Engineer: The target is the ATP-binding IstB domain-containing protein from Calderihabitans maritimus.

Target sequence: MGTGKTHLAIALGIRACTEGKTVRFYRCLDLVNFLLESHRQGQLGKAMDALKKADLLIIDEPGFVPLHRDGAALLFNVVAQAYERQSIIVTSNLQFGK

Starting binder: ESILLIALRAVKDFVREHPEFRPVARVRELPNGTLVVSIRLLRAGDPPDEVPPLELIGSPGNPEFRADVRRYLPNNTPENFAAVLARV

The two are predicted to dock like this:
């Protein structure tokens, strides 16, 4: 109720689903930790392929959280690889709004 | 105020304004402990498995999401999801 950006992102995801799109929603730290662990295991390619299955990817960070350098780089790779076929929404105030 | 509760309330509000949709949810756990909540908005005649979902995904390291799934969706089936939404 106090997180208007999170609520708006979810409302947009609902609308996308009614328009025939698959939507995945991650908390930012959950996604980053998943990617970091996948990278350590040599499985980053498979992890990125799994993320590409959604038509819309929503990455939510409801407050200010500094990202580890390696985590920020992996998140950037997710955004870069979504470029061709996905829509992506990031609600972090740190990386957007400038 | 977990992302699950926010999503359940948003679905409730949406279907009140768009009564042609019937919402259903499914909870599944992947082998690595990742918890997936899939919400589909079905029109009359929609095959449930062909309607794309909104998926909320929580890693094993997110105890709040897991606790909220247990609290709000403990025995979720398509038949009881309307009762879940009535309580949020």
């Amino acid at each position: 109720m106090g997180t208007g950006k999170t609520h708006l992102a979810i409302a947009l995801g609902i609308r996308a689903c009614t328009e025939g799109k698959t939507v995945r929603f991650y908390r930012c730290l959950d996604l980053v930790n998943f990617l970091l662990e996948s990278h350590r295991q040599g499985q980053l390619g498979k992890a990125m392929d799994a993320l590409k299955k959604a038509d819309l990817l929503i990455i939510d960070e409801p407050g200010f959280v500094p990202l580890h350098r390696d985590g920020a780089a992996l998140l950037f790779n997710v955004v870069a690889q979504a470029y061709e076929r996905q829509s992506i929404i990031v609600t972090s105030n740190l990386q957007f709004g400038k | 105020e977990s992302i699950l509760l926010i999503a359940l309330r948003a679905v409730k509000d949406f279907v009140r304004e768009h009564p042609e949709f019937r919402p259903v949810a499914r909870v599944r756990e992947l082998p690595n402990g990742t918890l997936v909540v899939s919400i589909r908005l079905l029109r009359a005649g929609d095959p449930p498995d062909e309607v794309p979902p909104l998926e909320l995904i929580g890693s094993p390291g997110n105890p709040e999401f897991r606790a909220d799934v247990r609290r709000y969706l403990p025995n979720n089936t398509p038949e009881n999801f309307a009762a879940v939404l009535a309580r949020v």

Analyst: Every structure and binding outcome here is predicted by computation, not measured.

Engineer: The first mutant pairs A10->L with P52->I. The binder's A10, in its first helix, grazes target H7, I10 and I14, while its loop residue P52 rests against target G20 and K21. How does it fare?

Analyst: The calculation disfavors it relative to the starting design and cannot place it reliably on the target. Leucine may crowd the helix contact, or losing proline may loosen the loop, but the two effects can't be separated.

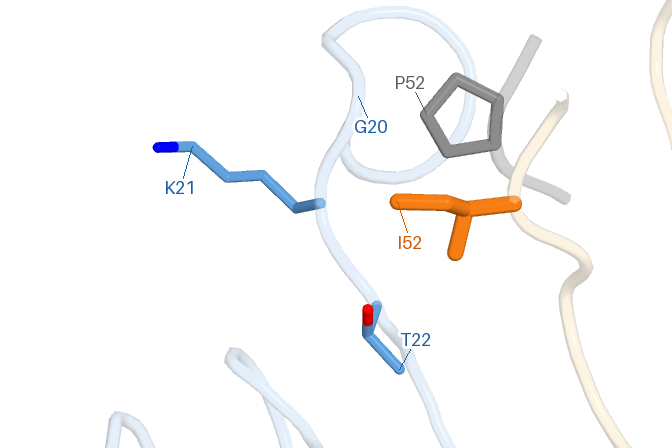
P52->I beside target G20, K21 and T22, with the old side chain gray, the new one orange and target residues blue. Dashes in these pictures mark polar contacts in a single prediction; only those that persist from model to model count as bonds in the text.

Engineer: What about N32->V with L54->F? N32 is in a loop with no lasting target contact, and L54, on the binder's third strand, touches only target V23.

Analyst: This mutant is strongly favored and becomes the running best. F54 reaches target I10, G13, I14 and C17 as well as V23, while V32 just brushes target Q41. The binder's I6 and A7 lose touch with target T6 and I10, respectively. The ring probably fills a hydrophobic hollow between the target's helix and strand, though this pair alone can't assign the credit.

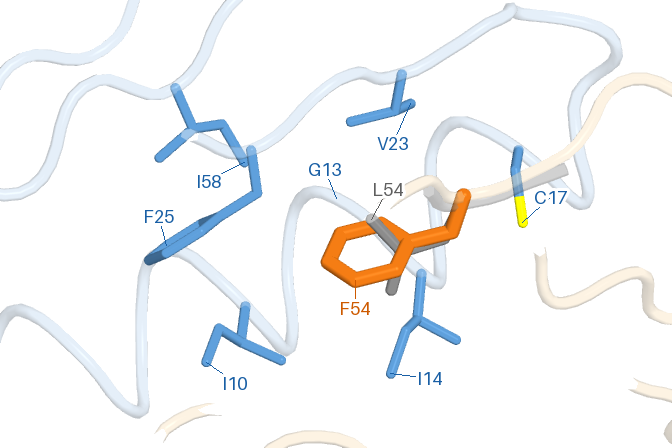
L54->F among target I10, G13, I14, C17, V23 and F25.

Engineer: With both carried forward, what does I6->V do? That first-helix isoleucine lies against target H7 and I10.

Analyst: The calculation is indifferent, so I6 stays. Valine keeps the contact with target I10 and gives up H7, which suggests that the extra reach matters little.

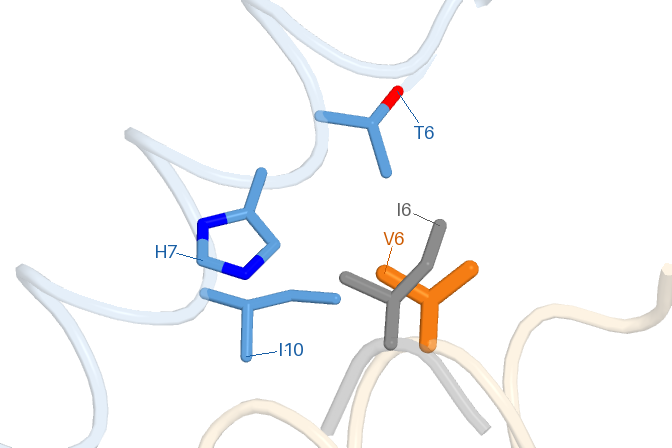
I6->V near target T6, H7 and I10.

Engineer: And E55->Q? On the third strand, E55 makes backbone hydrogen bonds to target V23 and F25 and a salt bridge to target R24.

Analyst: It is heavily disfavored. Q55 keeps the backbone bonds and lies along target R24, with a neutral hydrogen bond in place of the salt bridge. Losing the charge pair may contribute, but so modest a change in contacts doesn't account for the size of the drop.

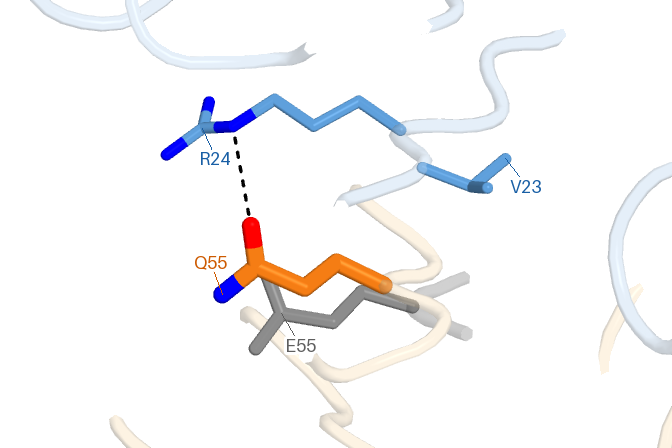
E55->Q beside target V23 and R24.

Engineer: Take E1->A with P53->D. The binder's E1 has a backbone hydrogen bond to target R27, and P53, opening the third strand, bonds backbone to backbone with target V23.

Analyst: The calculation disfavors the pair. The binder docks differently, with A1 making a backbone hydrogen bond to target K21 and D53 against target K5. Proline may help hold the strand in its pairing position, although E1->A could share the blame.

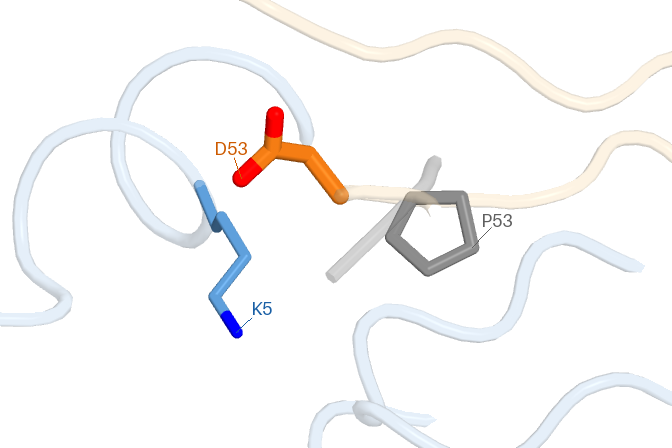
P53->D near target K5, with the old binder overlaid on the new pose.

Engineer: How about E55->M, replacing the glutamate that pairs with target V23 and F25 and bridges to R24?

Analyst: That is disfavored by a wide margin. The binder shifts to another pose, where M55 meets target L8, L12, I89 and T91. A greasy side chain plausibly suits that hydrophobic patch more than the spot beside the target's charged R24.

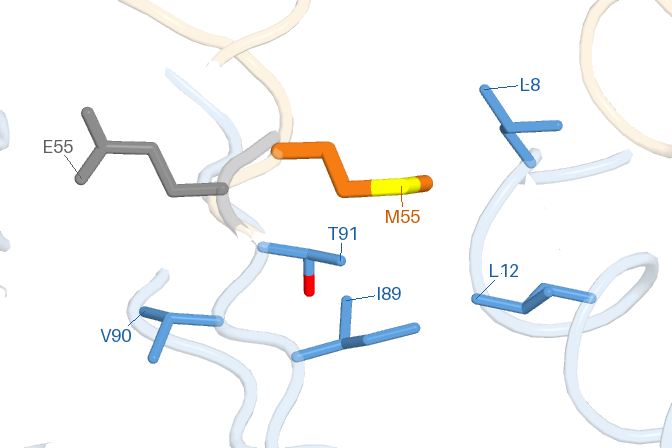
E55->M among target L8, L12, I89, V90 and T91, with the old binder overlaid on the new pose.

Engineer: Suppose P52->N, F54->Y and S59->N come together. P52 lies along target G20, K21 and T22, F54 sits in the hollow, and loop residue S59 hydrogen-bonds to target D30.

Analyst: The calculation strongly disfavors this mutant and finds no dependable docking. Tyrosine's hydroxyl could be costly to bury in the hollow, but either asparagine might also be responsible.

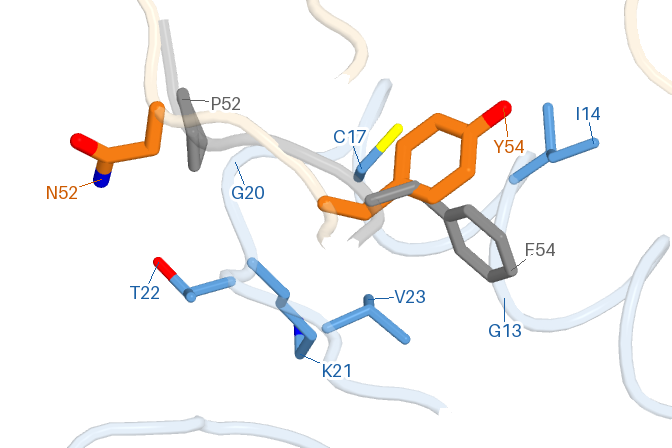
F54->Y and P52->N overlaid on the earlier pose, by target G13, I14, C17, G20, K21, T22 and V23.

Engineer: What happens with I57->Y? This third-strand residue leans on target R24 and Y26 and shares a backbone hydrogen bond with target F25.

Analyst: It comes out disfavored. Y57 retains all those contacts and even adds a hydrogen bond to target R24, so the contacts don't explain the result. Perhaps a rigid ring fits this surface less comfortably than an aliphatic chain.

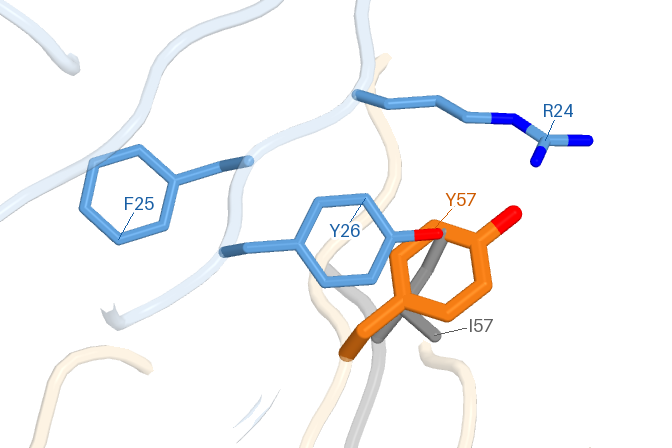
I57->Y against target R24, F25 and Y26.

Engineer: Now K12->R, F21->R and I57->M. The binder's helical K12 has no regular target partner, its loop residue F21 touches target T18, and I57 rests on target R24 and Y26.

Analyst: The calculation favors this mutant, and all three replacements enter the running best. R21 still touches target T18 and adds a hydrogen bond to its backbone, M57 keeps isoleucine's contacts, and R12 makes no consistent contact. The binder's V32, F54 and P60 also settle against target Q41, F25 and E37, respectively. Arginine bonding at the end of the target's helix could help, as could methionine's flexibility, but neither is isolated.

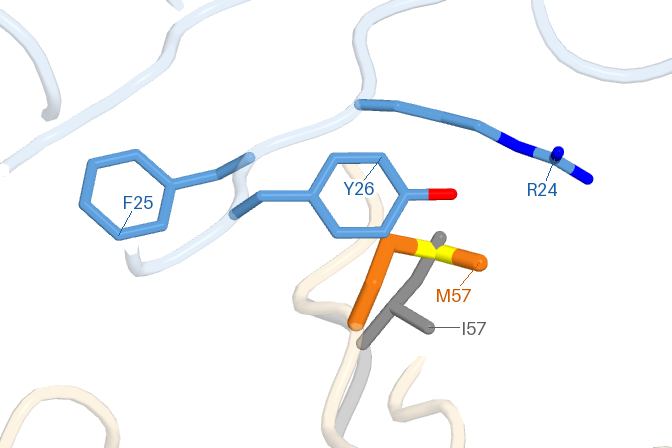
I57->M against target R24, F25 and Y26.

Engineer: What does F54->L do alone? The ring currently touches target I10, G13, I14, C17, V23 and F25.

Analyst: The return to leucine is disfavored. L54 reaches only target V23. The binder's I6 and A7 regain their earlier contacts, while P60 leaves target E37. This isolates position 54 and supports the idea that the ring helps by filling the hollow.

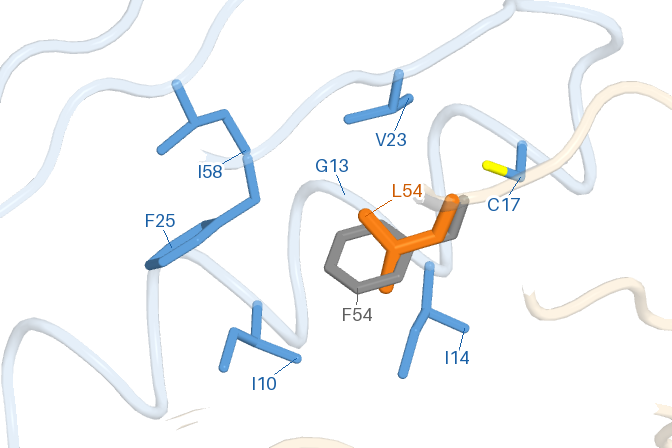
F54->L among target I10, G13, I14, C17, V23 and F25.

Engineer: Consider R21->W, R28->K and F54->Q. The binder's R21 bonds to the backbone of target T18, its first-strand R28 sits near the like-charged target R24, and F54 occupies the hollow.

Analyst: The calculation disfavors the trio sharply, and no trustworthy pose emerges. A polar glutamine in the hollow is a likely cause. However, tryptophan may also forfeit the bond to target T18, and lysine keeps the positive charge, so the blame can't be divided.

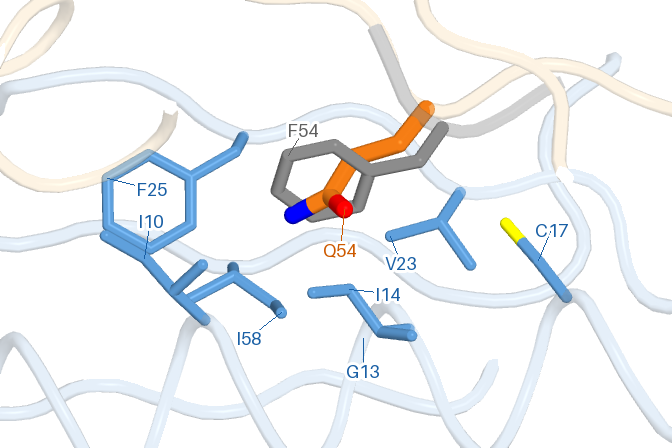
F54->Q among target I10, G13, I14, C17, V23 and F25.

Engineer: And F54->V, exchanging the ring that spans the target's helix and strand for a small branched side chain?

Analyst: It is strongly disfavored, a larger drop than with leucine. V54 touches only target V23, and the binder's P60 again loses target E37. Being hydrophobic seems insufficient here, and the shorter side chain presumably leaves more of the hollow empty.

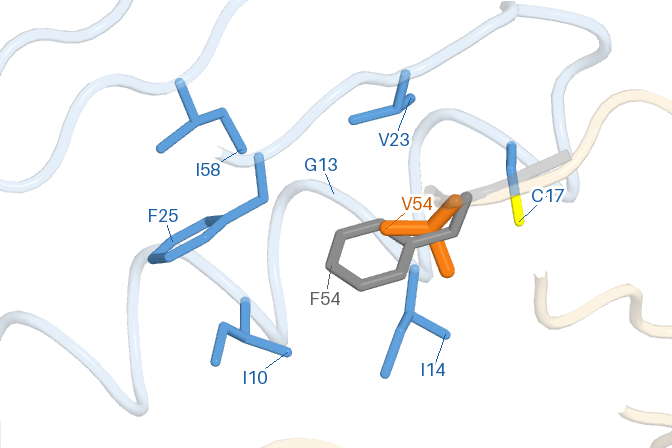
F54->V among target I10, G13, I14, C17, V23 and F25.

Engineer: What about P53->F? The proline touches target T22 and pairs with the backbone of target V23.

Analyst: The calculation disfavors it. The binder takes a different pose, with F53 against target G4, K5 and L8. Since this replacement comes alone, it strengthens the inference that proline helps keep the strand in place.

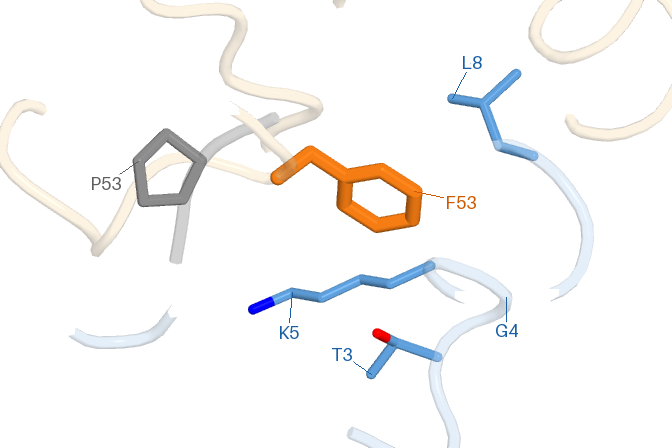
P53->F near target T3, G4, K5 and L8, with the old binder overlaid on the new pose.

Engineer: Then take P53->D with E55->I. Both old residues pair with the target's strand, P53 also touching target T22 and E55 bridging to target R24.

Analyst: This mutant is heavily disfavored. The binder relocates, with D53 forming a salt bridge to target K5 and a backbone bond to target S92, and I55 pairing with target V90. The new bonds apparently don't make up for leaving the original strand, and either replacement could drive the move.

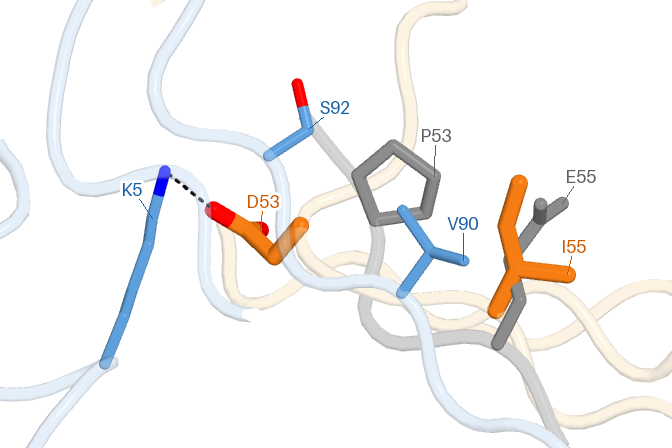
P53->D and E55->I near target K5, V90 and S92, with the old binder overlaid on the new pose.

Engineer: How do E1->V and P52->S fare? E1 now only skims target H7 and R27, and P52 lies along target G20, K21 and T22.

Analyst: They are neither favored nor disfavored, so the running best stands. V1 has no persistent contact. S52 stays against target G20 and K21 and hydrogen-bonds to the G20 backbone, perhaps offsetting lost contacts with target T22 and E37. Proline seems dispensable at 52.

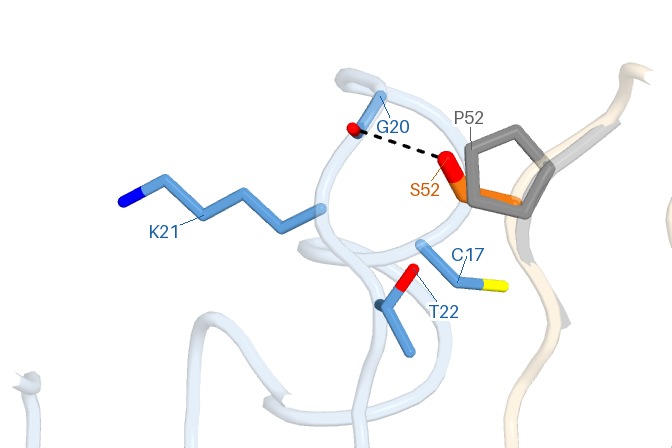
P52->S beside target C17, G20, K21 and T22.

Engineer: What of R43->K, F54->L and M57->I? The binder's loop residue R43 has no stable target contact, F54 fills the hollow, and M57 lies on target R24 and Y26.

Analyst: The calculation disfavors the set. K43 likewise stays clear of the target and I57 matches methionine's contacts, but L54 keeps only target V23. F54->L is disfavored by itself, so it could be enough to explain this.

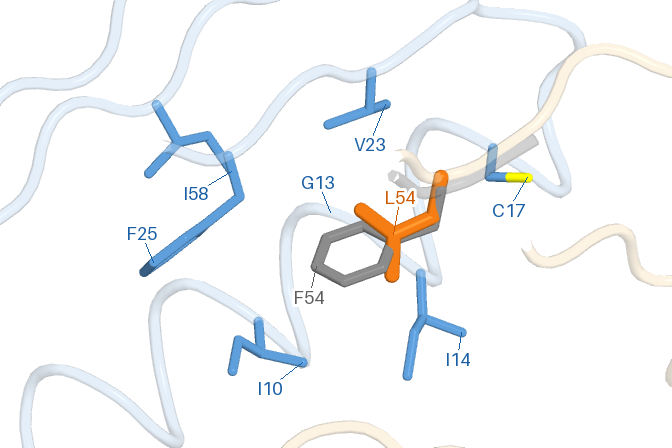
F54->L among target I10, G13, I14, C17, V23 and F25.

Engineer: And E55->N? The glutamate has its backbone bonds to target V23 and F25, and lies along target R24 in a salt bridge.

Analyst: Asparagine is favored by the calculation and joins the running best. N55 keeps the strand pairing, still touches target R24 and adds a side-chain hydrogen bond to the backbone of target V23. The binder's R28 also no longer sits close to target R24. The salt bridge is therefore not essential. The shorter amide may reach that backbone in a way glutamine doesn't, although glutamine appears in an earlier version of the binder.

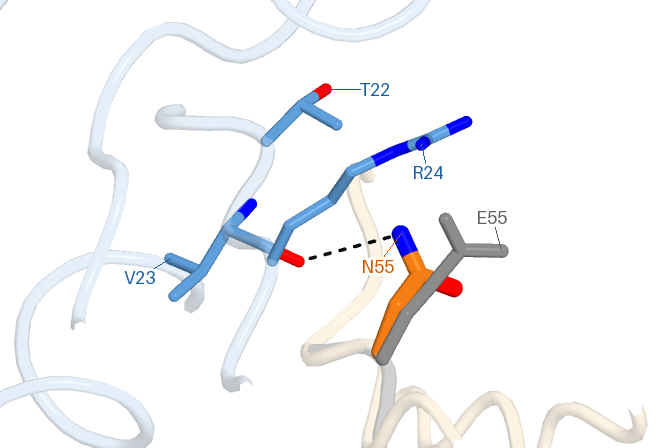
E55->N beside target T22, V23 and R24.

Engineer: Which design is best overall?

Analyst: That one, carrying K12->R, F21->R, N32->V, L54->F, E55->N and I57->M. The calculation strongly favors it over the start and models its interface with confidence.

Final binder: ESILLIALRAVRDFVREHPERRPVARVRELPVGTLVVSIRLLRAGDPPDEVPPFNLMGSPGNPEFRADVRRYLPNNTPENFAAVLARV

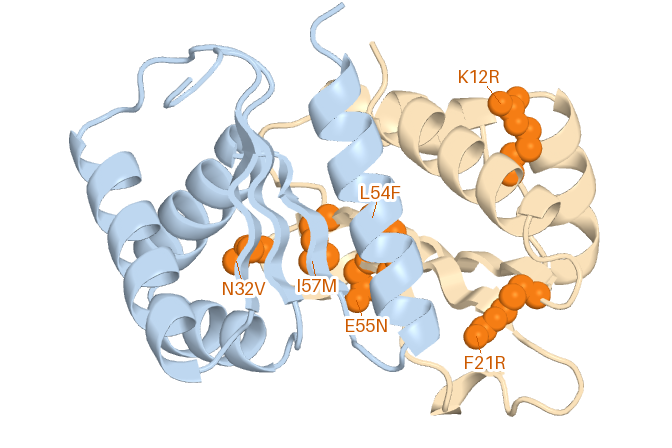
The whole final complex, with the target pale blue, the binder pale orange and side chains that differ from the start as orange spheres.

Engineer: So what does this target want from a binder?

Analyst: The predictions favor a binder strand, positions 53 to 57, paired with the backbone of target V23 and F25. They prefer proline at 53 and phenylalanine at 54, filling the hollow formed by target I10, G13, I14, C17, V23 and F25. At 55 they favor asparagine, then glutamate, and at 57 methionine or isoleucine against target R24 and Y26.

Around that strand, the modelled binder lays hydrophobic first-helix residues on target I10 and I14, bonds R21 to the backbone of target T18, and bonds S59 and N62 to target D30. These contacts are mostly untested individually. Binder positions 1, 6 and 52 tolerate some change.

The predictions argue against smaller side chains at 54, and less certainly polar ones. They also disfavor replacing P53, glutamine or hydrophobic residues at 55, and tyrosine at 57, and none of the mutants that dock in a different pose comes out ahead.